Redesigning a nanobody against a nucleoid-associated protein

The target is a nucleoid-associated protein from Bacteria candidate phyla.

Target sequence: MFSKMKDLYNMQKQAKAMKKELQSTLVEAEVGGVLVTLNLEMNMVDLKIAPEALTAGVTALENNIKEAYQKARKKAEELAAVKMKDIMGGMGLPGM

Starting nanobody, numbered sequentially along the chain: DVQLVESGGGLVQPGGSLRLSCAASGDLSGLFAIGWYRQAPGKQRELVATIIYNGTTLYADSVKGRFTISRDNAKNTVYLQMNSLRPEDTAVYYCNAILRLGDNVYPQYWGQGTLVTVSS

This is the structural model for those sequences.
């Protein structure tokens, strides 16, 4: 009974730590005055467009948004791989 | 629930190769990571290789360059190709799957294991 409660607690603690790590780690990329911020779950948590980015016209702005997102996503994928290696390495341990 | 069944273990000489299979069945919705851990006698269970949610493959340093993880989504099967095997690779190899069912729910599933023995 205590061993089952400890195992459940450790599983929930691992899940909470994983969620926190993925949600709280941010990456940014900027293209043409467009700043995109993602977390490691690939959610966009912020989008900032500088006033000068508006002067490039709609097509250029749309392309800058897409490119900023693509760059931020690549950064997020690379950083997630590094962080997940440590997290996954801990998941097989006894008492987890 | 998810069920994982490993196969492909056996006795092999140093320098040899084996291919492990993990057949996954049940509700795999939200698959977050699936891969392999191993446990040698008297040692802690350790990560070998896994495929995570964005498709990236991760490897323990001790097996990088020798082992390759791959997945056949049509068959819900994950493979571990083990080349250039060494006596220290001797262990029970376990398949592991982690699902993400919600922001706060990451259930973990384990197979029963398959024994790999690397010995002259």
């Amino acid at each position: 009974m205590f061993s089952k409660m400890k195992d459940l607690y450790n599983m929930q603690k691992q899940a909470k730590a994983m969620k926190k790590e993925l949600q709280s780690t941010l990456v940014e990329a900027e293209v043409g005055g467009v700043l995109v911020t993602l977390n490691l779950e690939m959610n966009m948590v912020d989008l900032k467009i500088a006033p000068e980015a508006l002067t490039a016209g709609v097509t250029a702005l749309e392309n800058n948004i897409k490119e900023a997102y693509q760059k931020a996503r690549k950064k997020a994928e690379e950083l997630a791989a590094v962080k997940m290696k440590d997290i996954m390495g801990g998941m097989g341990l006894p008492g987890m | 629930d998810v069920q994982l069944v490993e196969s492909g273990g056996g006795l092999v000489q140093p320098g040899g190769s084996l291919r492990l299979s993990c057949a996954a069945s049940g509700d795999l919705s939200g698959l977050f990571a699936i891969g392999w851990y191993r446990q040698a006698p008297g040692k802690q269970r350790e990560l070998v290789a896994t495929i995570i949610y964005n498709g990236t493959t991760l490897y323990a340093d001790s097996v990088k360059g020798r082992f390759t993880i791959s997945r056949d989504n049509a068959k819900n099967t994950v493979y571990l190709q083990m080349n250039s095997l060494r006596p220290e690779d001797t262990a029970v190899y376990y398949c592991n799957a982690i699902l993400r069912l919600g922001d706060n729910v990451y259930p973990q599933y384990w197979g029963q294991g398959t024994l790999v023995t690397v010995s002259s």

All structures and binding effects here are computed, and none has been tested experimentally.

Does D103I+Y106M favor or disfavor binding? It is predicted to disfavor it. In the starting binder's CDR3, D103 rests against target K19, and Y106 against target A15 and M18. Losing a charge beside lysine and a ring over a nonpolar patch could both hurt, though the variant has no reliable placement to confirm this.

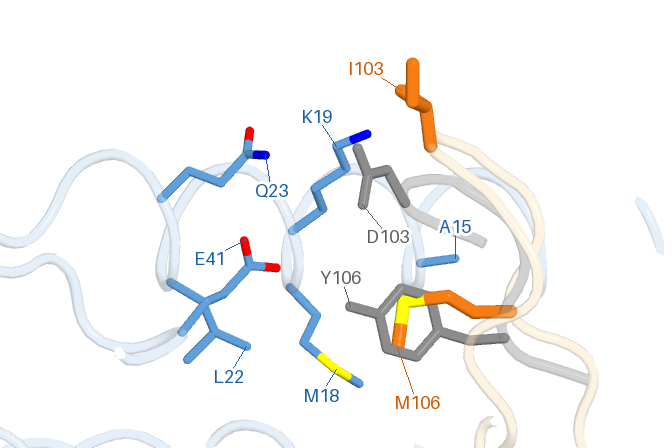
Y106M and D103I near target A15, M18 and K19, with old side chains gray, new ones orange and target residues blue, as in all close-ups. Throughout, dashed lines are the polar contacts of just the one model drawn; some don't hold up in repeat predictions, and the text doesn't count them.

Does F32L+N96R+Q108M strengthen or weaken the complex? The model says it weakens it. F32 in CDR1 sits against target M18, L22 and M84, which a smaller leucine may cover less well. In CDR3, N96 has no steady contact and Q108 only grazes target Q14 and M91. The new contacts are uncertain.

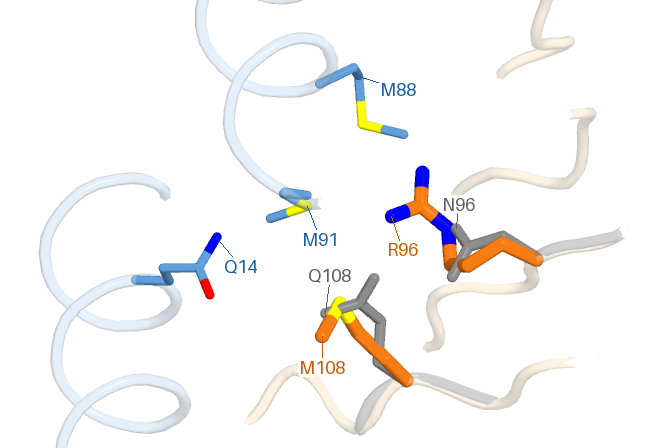
Q108M and N96R overlaid on the earlier pose, with target Q14, M88 and M91.

Should L58F+R100S+N104F go into affinity maturation? No, it is expected to undermine binding. L58 in CDR2 meets target A81 and M84, where a ring might fit poorly. In CDR3, serine cannot keep R100's salt bridge to target E41, and N104 was only brushing target A15 and K19. No dependable pose emerges to separate these effects.

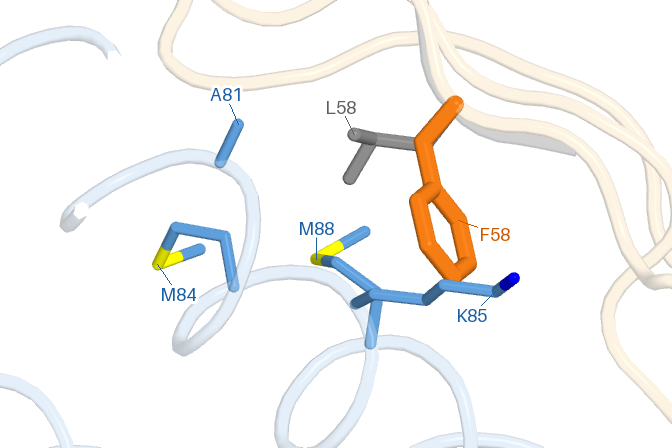
L58F overlaid on the earlier pose, with target A81, M84, K85 and M88.

Would N54T+V105S+Q108R bind better or worse than the starting design? Better, by prediction, and it becomes the current lead. Binder position 54 in CDR2 goes from skimming the target to resting on its E77. R108 hydrogen-bonds to target Q14 and lies along M91, suiting a long side chain with a polar tip. Position 105 has no steady contact either way. Binder Y53 also gains target M84, although binder R100 now sits near the like-charged target K19. No single replacement can take the credit.

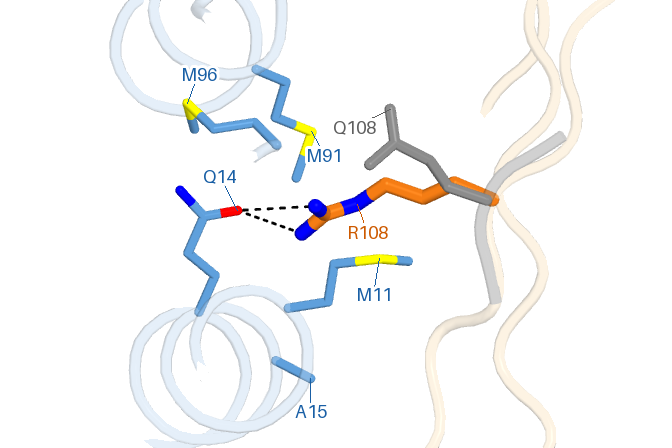
Q108R with target Q14, M91 and M96.

Is T50V+Y59T+N104R favorable or unfavorable for binding? Strongly unfavorable, in the model. In CDR2, T50 touches target M88, and Y59 hydrogen-bonds through its backbone to target K85. Arginine at binder position 104 could be repelled by target K16 and K19, but the complex is too uncertain to tell.

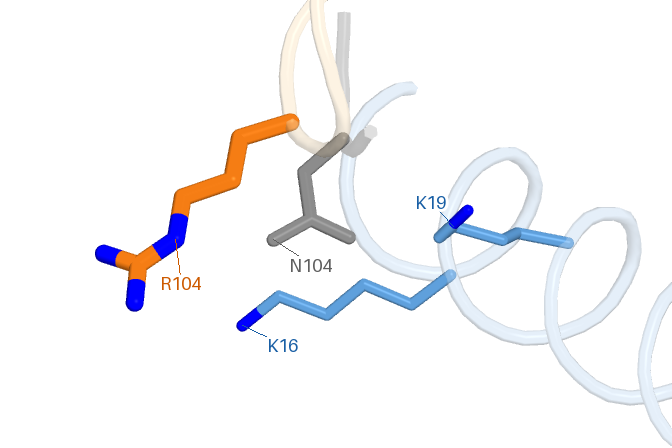
N104R with target K16 and K19.

Does I52V+T54R+R100Y make the complex stronger or weaker? Much weaker, the prediction says. The replacements shorten the CDR2 side chain touching target M84, enlarge the one against target E77, and remove the salt bridge to target E41. Arginine near E77 sounds attractive, yet no convincing arrangement results.

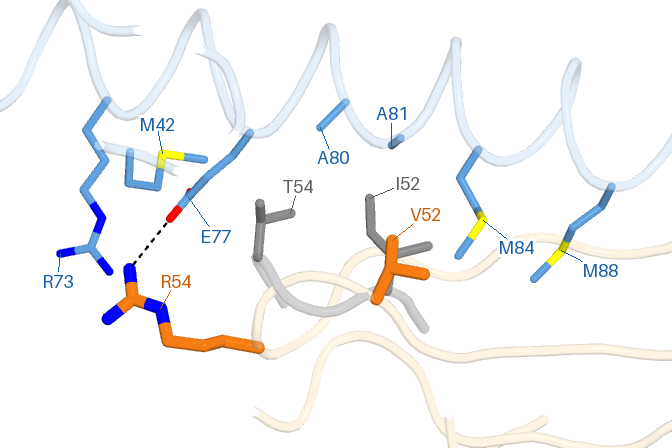
T54R and I52V with target E77, M84 and M88.

Does T54Y+D103E+R108L belong in a maturation round? No, computed binding drops. Tyrosine adds bulk at target E77, and leucine cannot make R108's hydrogen bond to target Q14. In the current lead, D103 forms a salt bridge with target K19, and glutamate keeps the charge but changes its reach. Where the new side chains settle is unresolved.

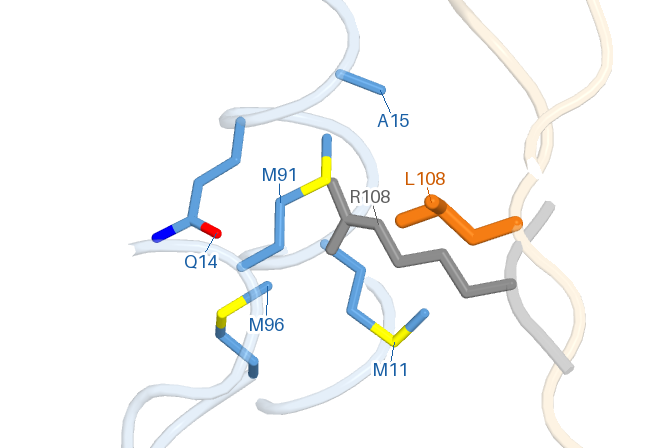
R108L with target Q14, M91 and M96.

Is L58P+D103I+Y106N a better or worse binder than the current lead? It is predicted to be far worse, with no trustworthy pose. Proline may distort the strand where L58 meets target A81, M84 and K85. The variant also gives up the salt bridge to target K19 and the ring against target A15 and M18.

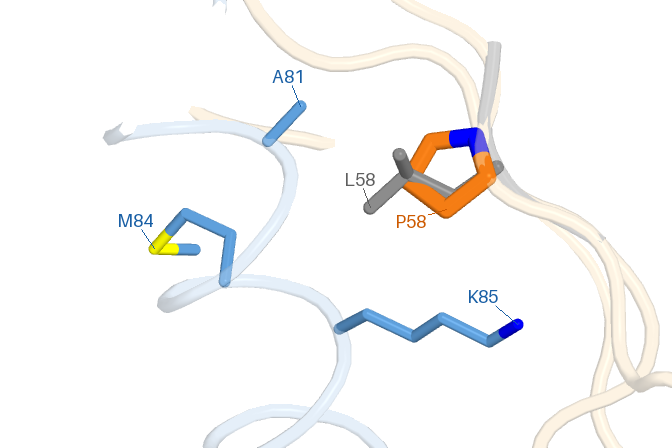
L58P overlaid on the earlier pose, with target A81, M84 and K85.

Does A33Y+T50I+D103E help or hinder binding? It is expected to hinder it greatly. The binder's small A33, in CDR1, and T50 both touch target M88, so larger side chains may take the room that methionine needs. The model cannot place this variant reliably, and the lengthened acid facing target K19 could also contribute.

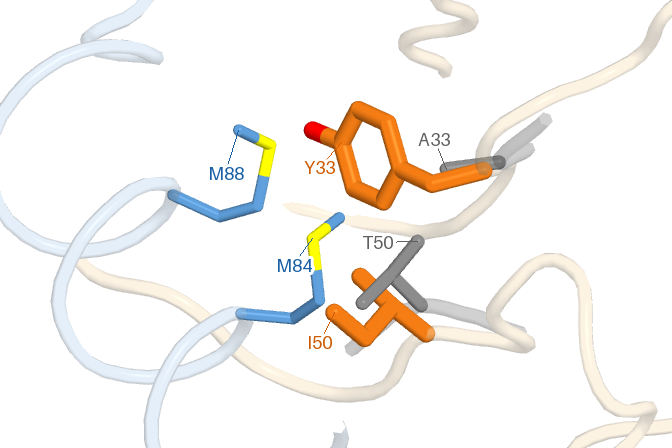
A33Y and T50I with target M84 and M88.

Will T54A+R108K tighten or loosen the complex? It loosens the modeled complex sharply, leaving its geometry unclear. Alanine offers less surface to target E77. Lysine keeps the charge of binder R108 but lacks its flat, hydrogen-bonding guanidinium group, which may matter beside target Q14 and M91.

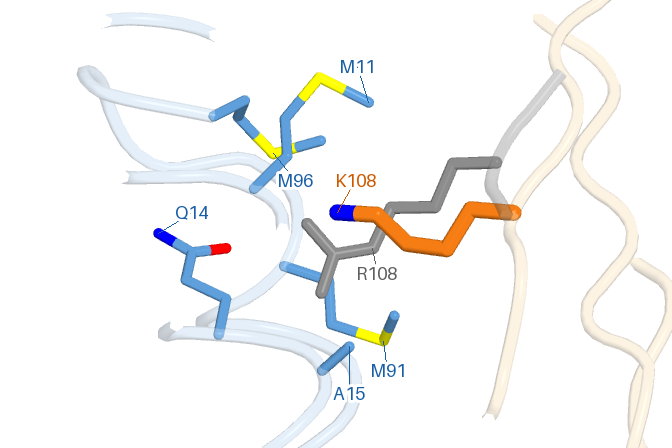
R108K with target Q14, M91 and M96.

Is R100Y+D103W worth taking into maturation? No, predicted binding falls steeply. Both CDR3 salt bridges, to target E41 and K19, give way to bulky rings. Relieving the repulsion between binder R100 and target K19 is apparently not enough, and no credible pose is found.

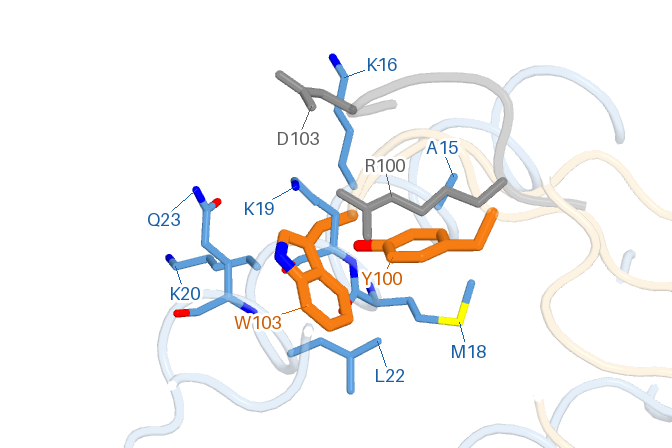
R100Y and D103W overlaid on the earlier pose, with target A15, M18, K19 and L22.

Would F32Y+I52L+D103S outperform or trail the current lead? It trails far behind in predicted binding. Tyrosine brings a hydroxyl toward the greasy target M18, L22 and M84, leucine reshapes the contact with M84, and serine drops the charge paired with target K19. Without a settled structure, the cause stays open.

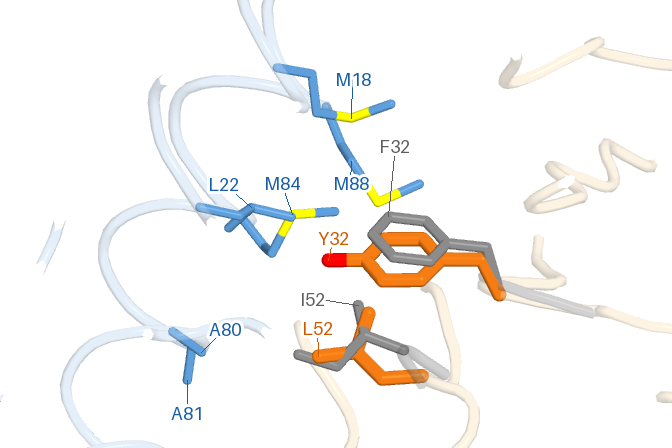
F32Y and I52L overlaid on the earlier pose, with target M18, L22 and M84.

Does A33W+T54Y+L58W favor binding or work against it? The model counts heavily against it. Large rings replace the binder's compact contacts along the target helix carrying E77, A81, M84 and M88. Crowding is plausible, although the variant's position is poorly defined.

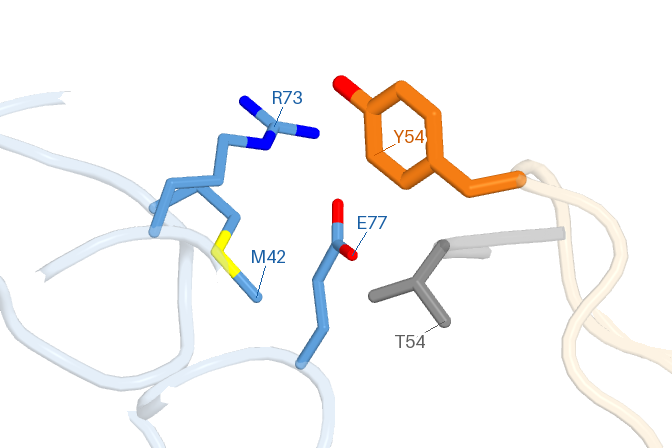
T54Y overlaid on the earlier pose, with target M42, R73 and E77.

Does R100M+L101I strengthen or weaken the complex? It is predicted to strengthen it, and becomes the current lead. Binder M100 loses the salt bridge to target E41 but lies against target K19 without charge repulsion. Position 101 has no steady contact before or after. Elsewhere, binder Y53 gains a hydrogen bond to E41 and F32 reaches target A15, while F32 and I52 lose target M84 and Q44 loses target L93. Since serine and tyrosine at 100 appeared in losing variants, a flexible nonpolar chain may matter more than charge removal alone.

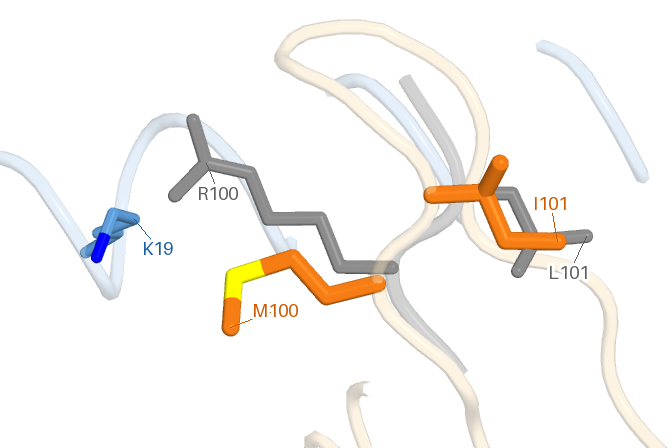
R100M and L101I with target K19, the old binder overlaid on the new pose.

Should T54G+D103S+Y106F advance to maturation? No, it is expected to damage binding badly. In the current lead, T54 touches target E41, D103 only skims target K16, and Y106 meets target Q12 and A15. Glycine removes a contact and may loosen CDR2, while phenylalanine lacks the hydroxyl. The placement is uncertain, and the old contacts do not clearly explain so large a drop.

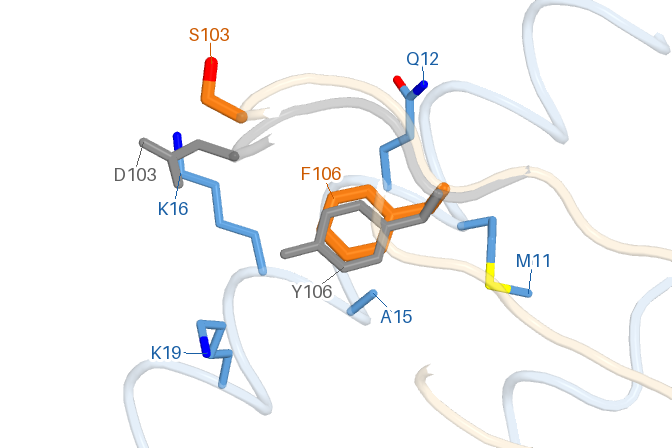
Y106F and D103S overlaid on the earlier pose, with target Q12, A15 and K16.

Does I52L+I98V+P107Q bind better or worse than the current lead? Better, according to the model, so it takes over. Binder position 52 shifts from target M18 and M88 to M84 and M88. In CDR3, V98 keeps target M91 but loses M11, and position 107 still has no steady contact. Binder F32 trades target A15 for L22 and M84, and M100 picks up A15, while N104 loses a hydrogen bond to target K16 and Y106 loses target Q12. The nonpolar surfaces may now fit more closely. I52L also appeared in a losing variant, so context seems to matter.

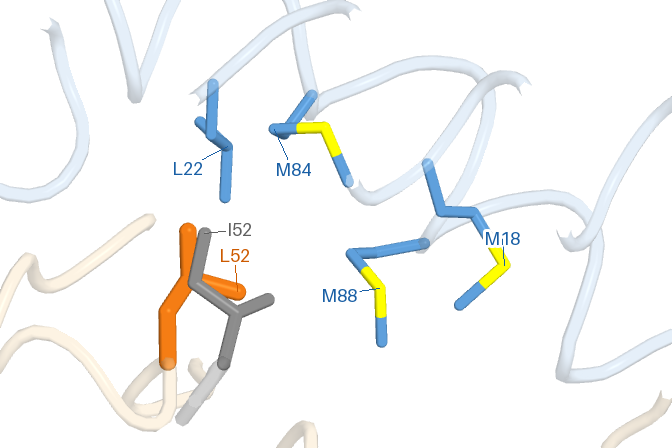
I52L with target M18, L22, M84 and M88.

Is Y53E+T56Y good or bad for binding? Very bad, by prediction. In CDR2, Y53 leans on target L22 and hydrogen-bonds to E41, so glutamate would put acid beside acid. Tyrosine also adds bulk where T56 meets target E77. Both explanations are inferences, since the variant finds no reliable pose.

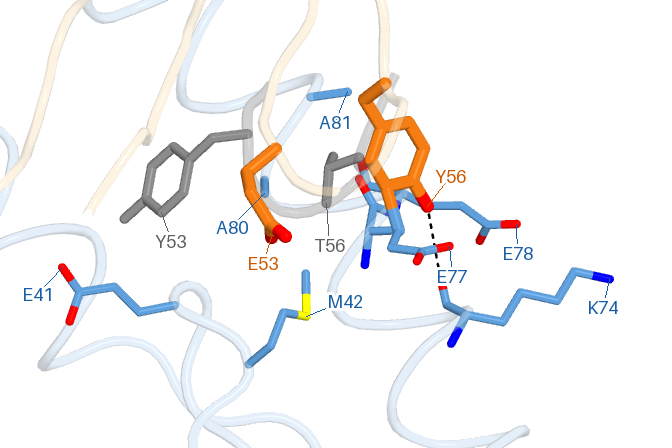
T56Y and Y53E with target E41 and E77.

The best design carries I52L+N54T+I98V+R100M+L101I+V105S+P107Q+Q108R. Its predicted binding is far better than the starting nanobody's, with moderate confidence in the interface.

Final sequence: DVQLVESGGGLVQPGGSLRLSCAASGDLSGLFAIGWYRQAPGKQRELVATILYTGTTLYADSVKGRFTISRDNAKNTVYLQMNSLRPEDTAVYYCNAVLMIGDNSYQRYWGQGTLVTVSS

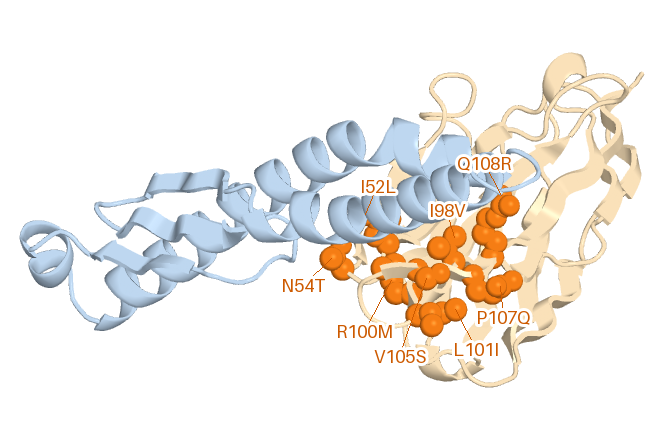
The final complex, with the target pale blue, the binder pale orange and side chains that differ from the start as orange spheres.

What does this target want? The predictions favor a close nonpolar fit around its helical methionines. Binder F32 spans target M18, L22, M84 and M88, while small A33 and T50 and leucines 47, 52 and 58 surround M88. Flexible M100 and aromatic Y106 cover target A15 and M18, and V98, Y37 and W110 meet the stretch at target M91 and G92.

They also favor a few polar anchors on the binder: Y53 bonded to target E41, Y37 to the backbone of target M88, D61 paired with target K85, and R108, which ends up bonded to the backbone of target M91 and L93. Compact threonines at 54 and 56 suit the acidic edge.

The modeled results argue against bulk at binder positions 33, 50, 54 and 58, an acid at 53, positive charge near target K16 and K19, and casual replacement of F32, D103, Y106 or R108. Every variant combines replacements, so these preferences are tentative for any single position.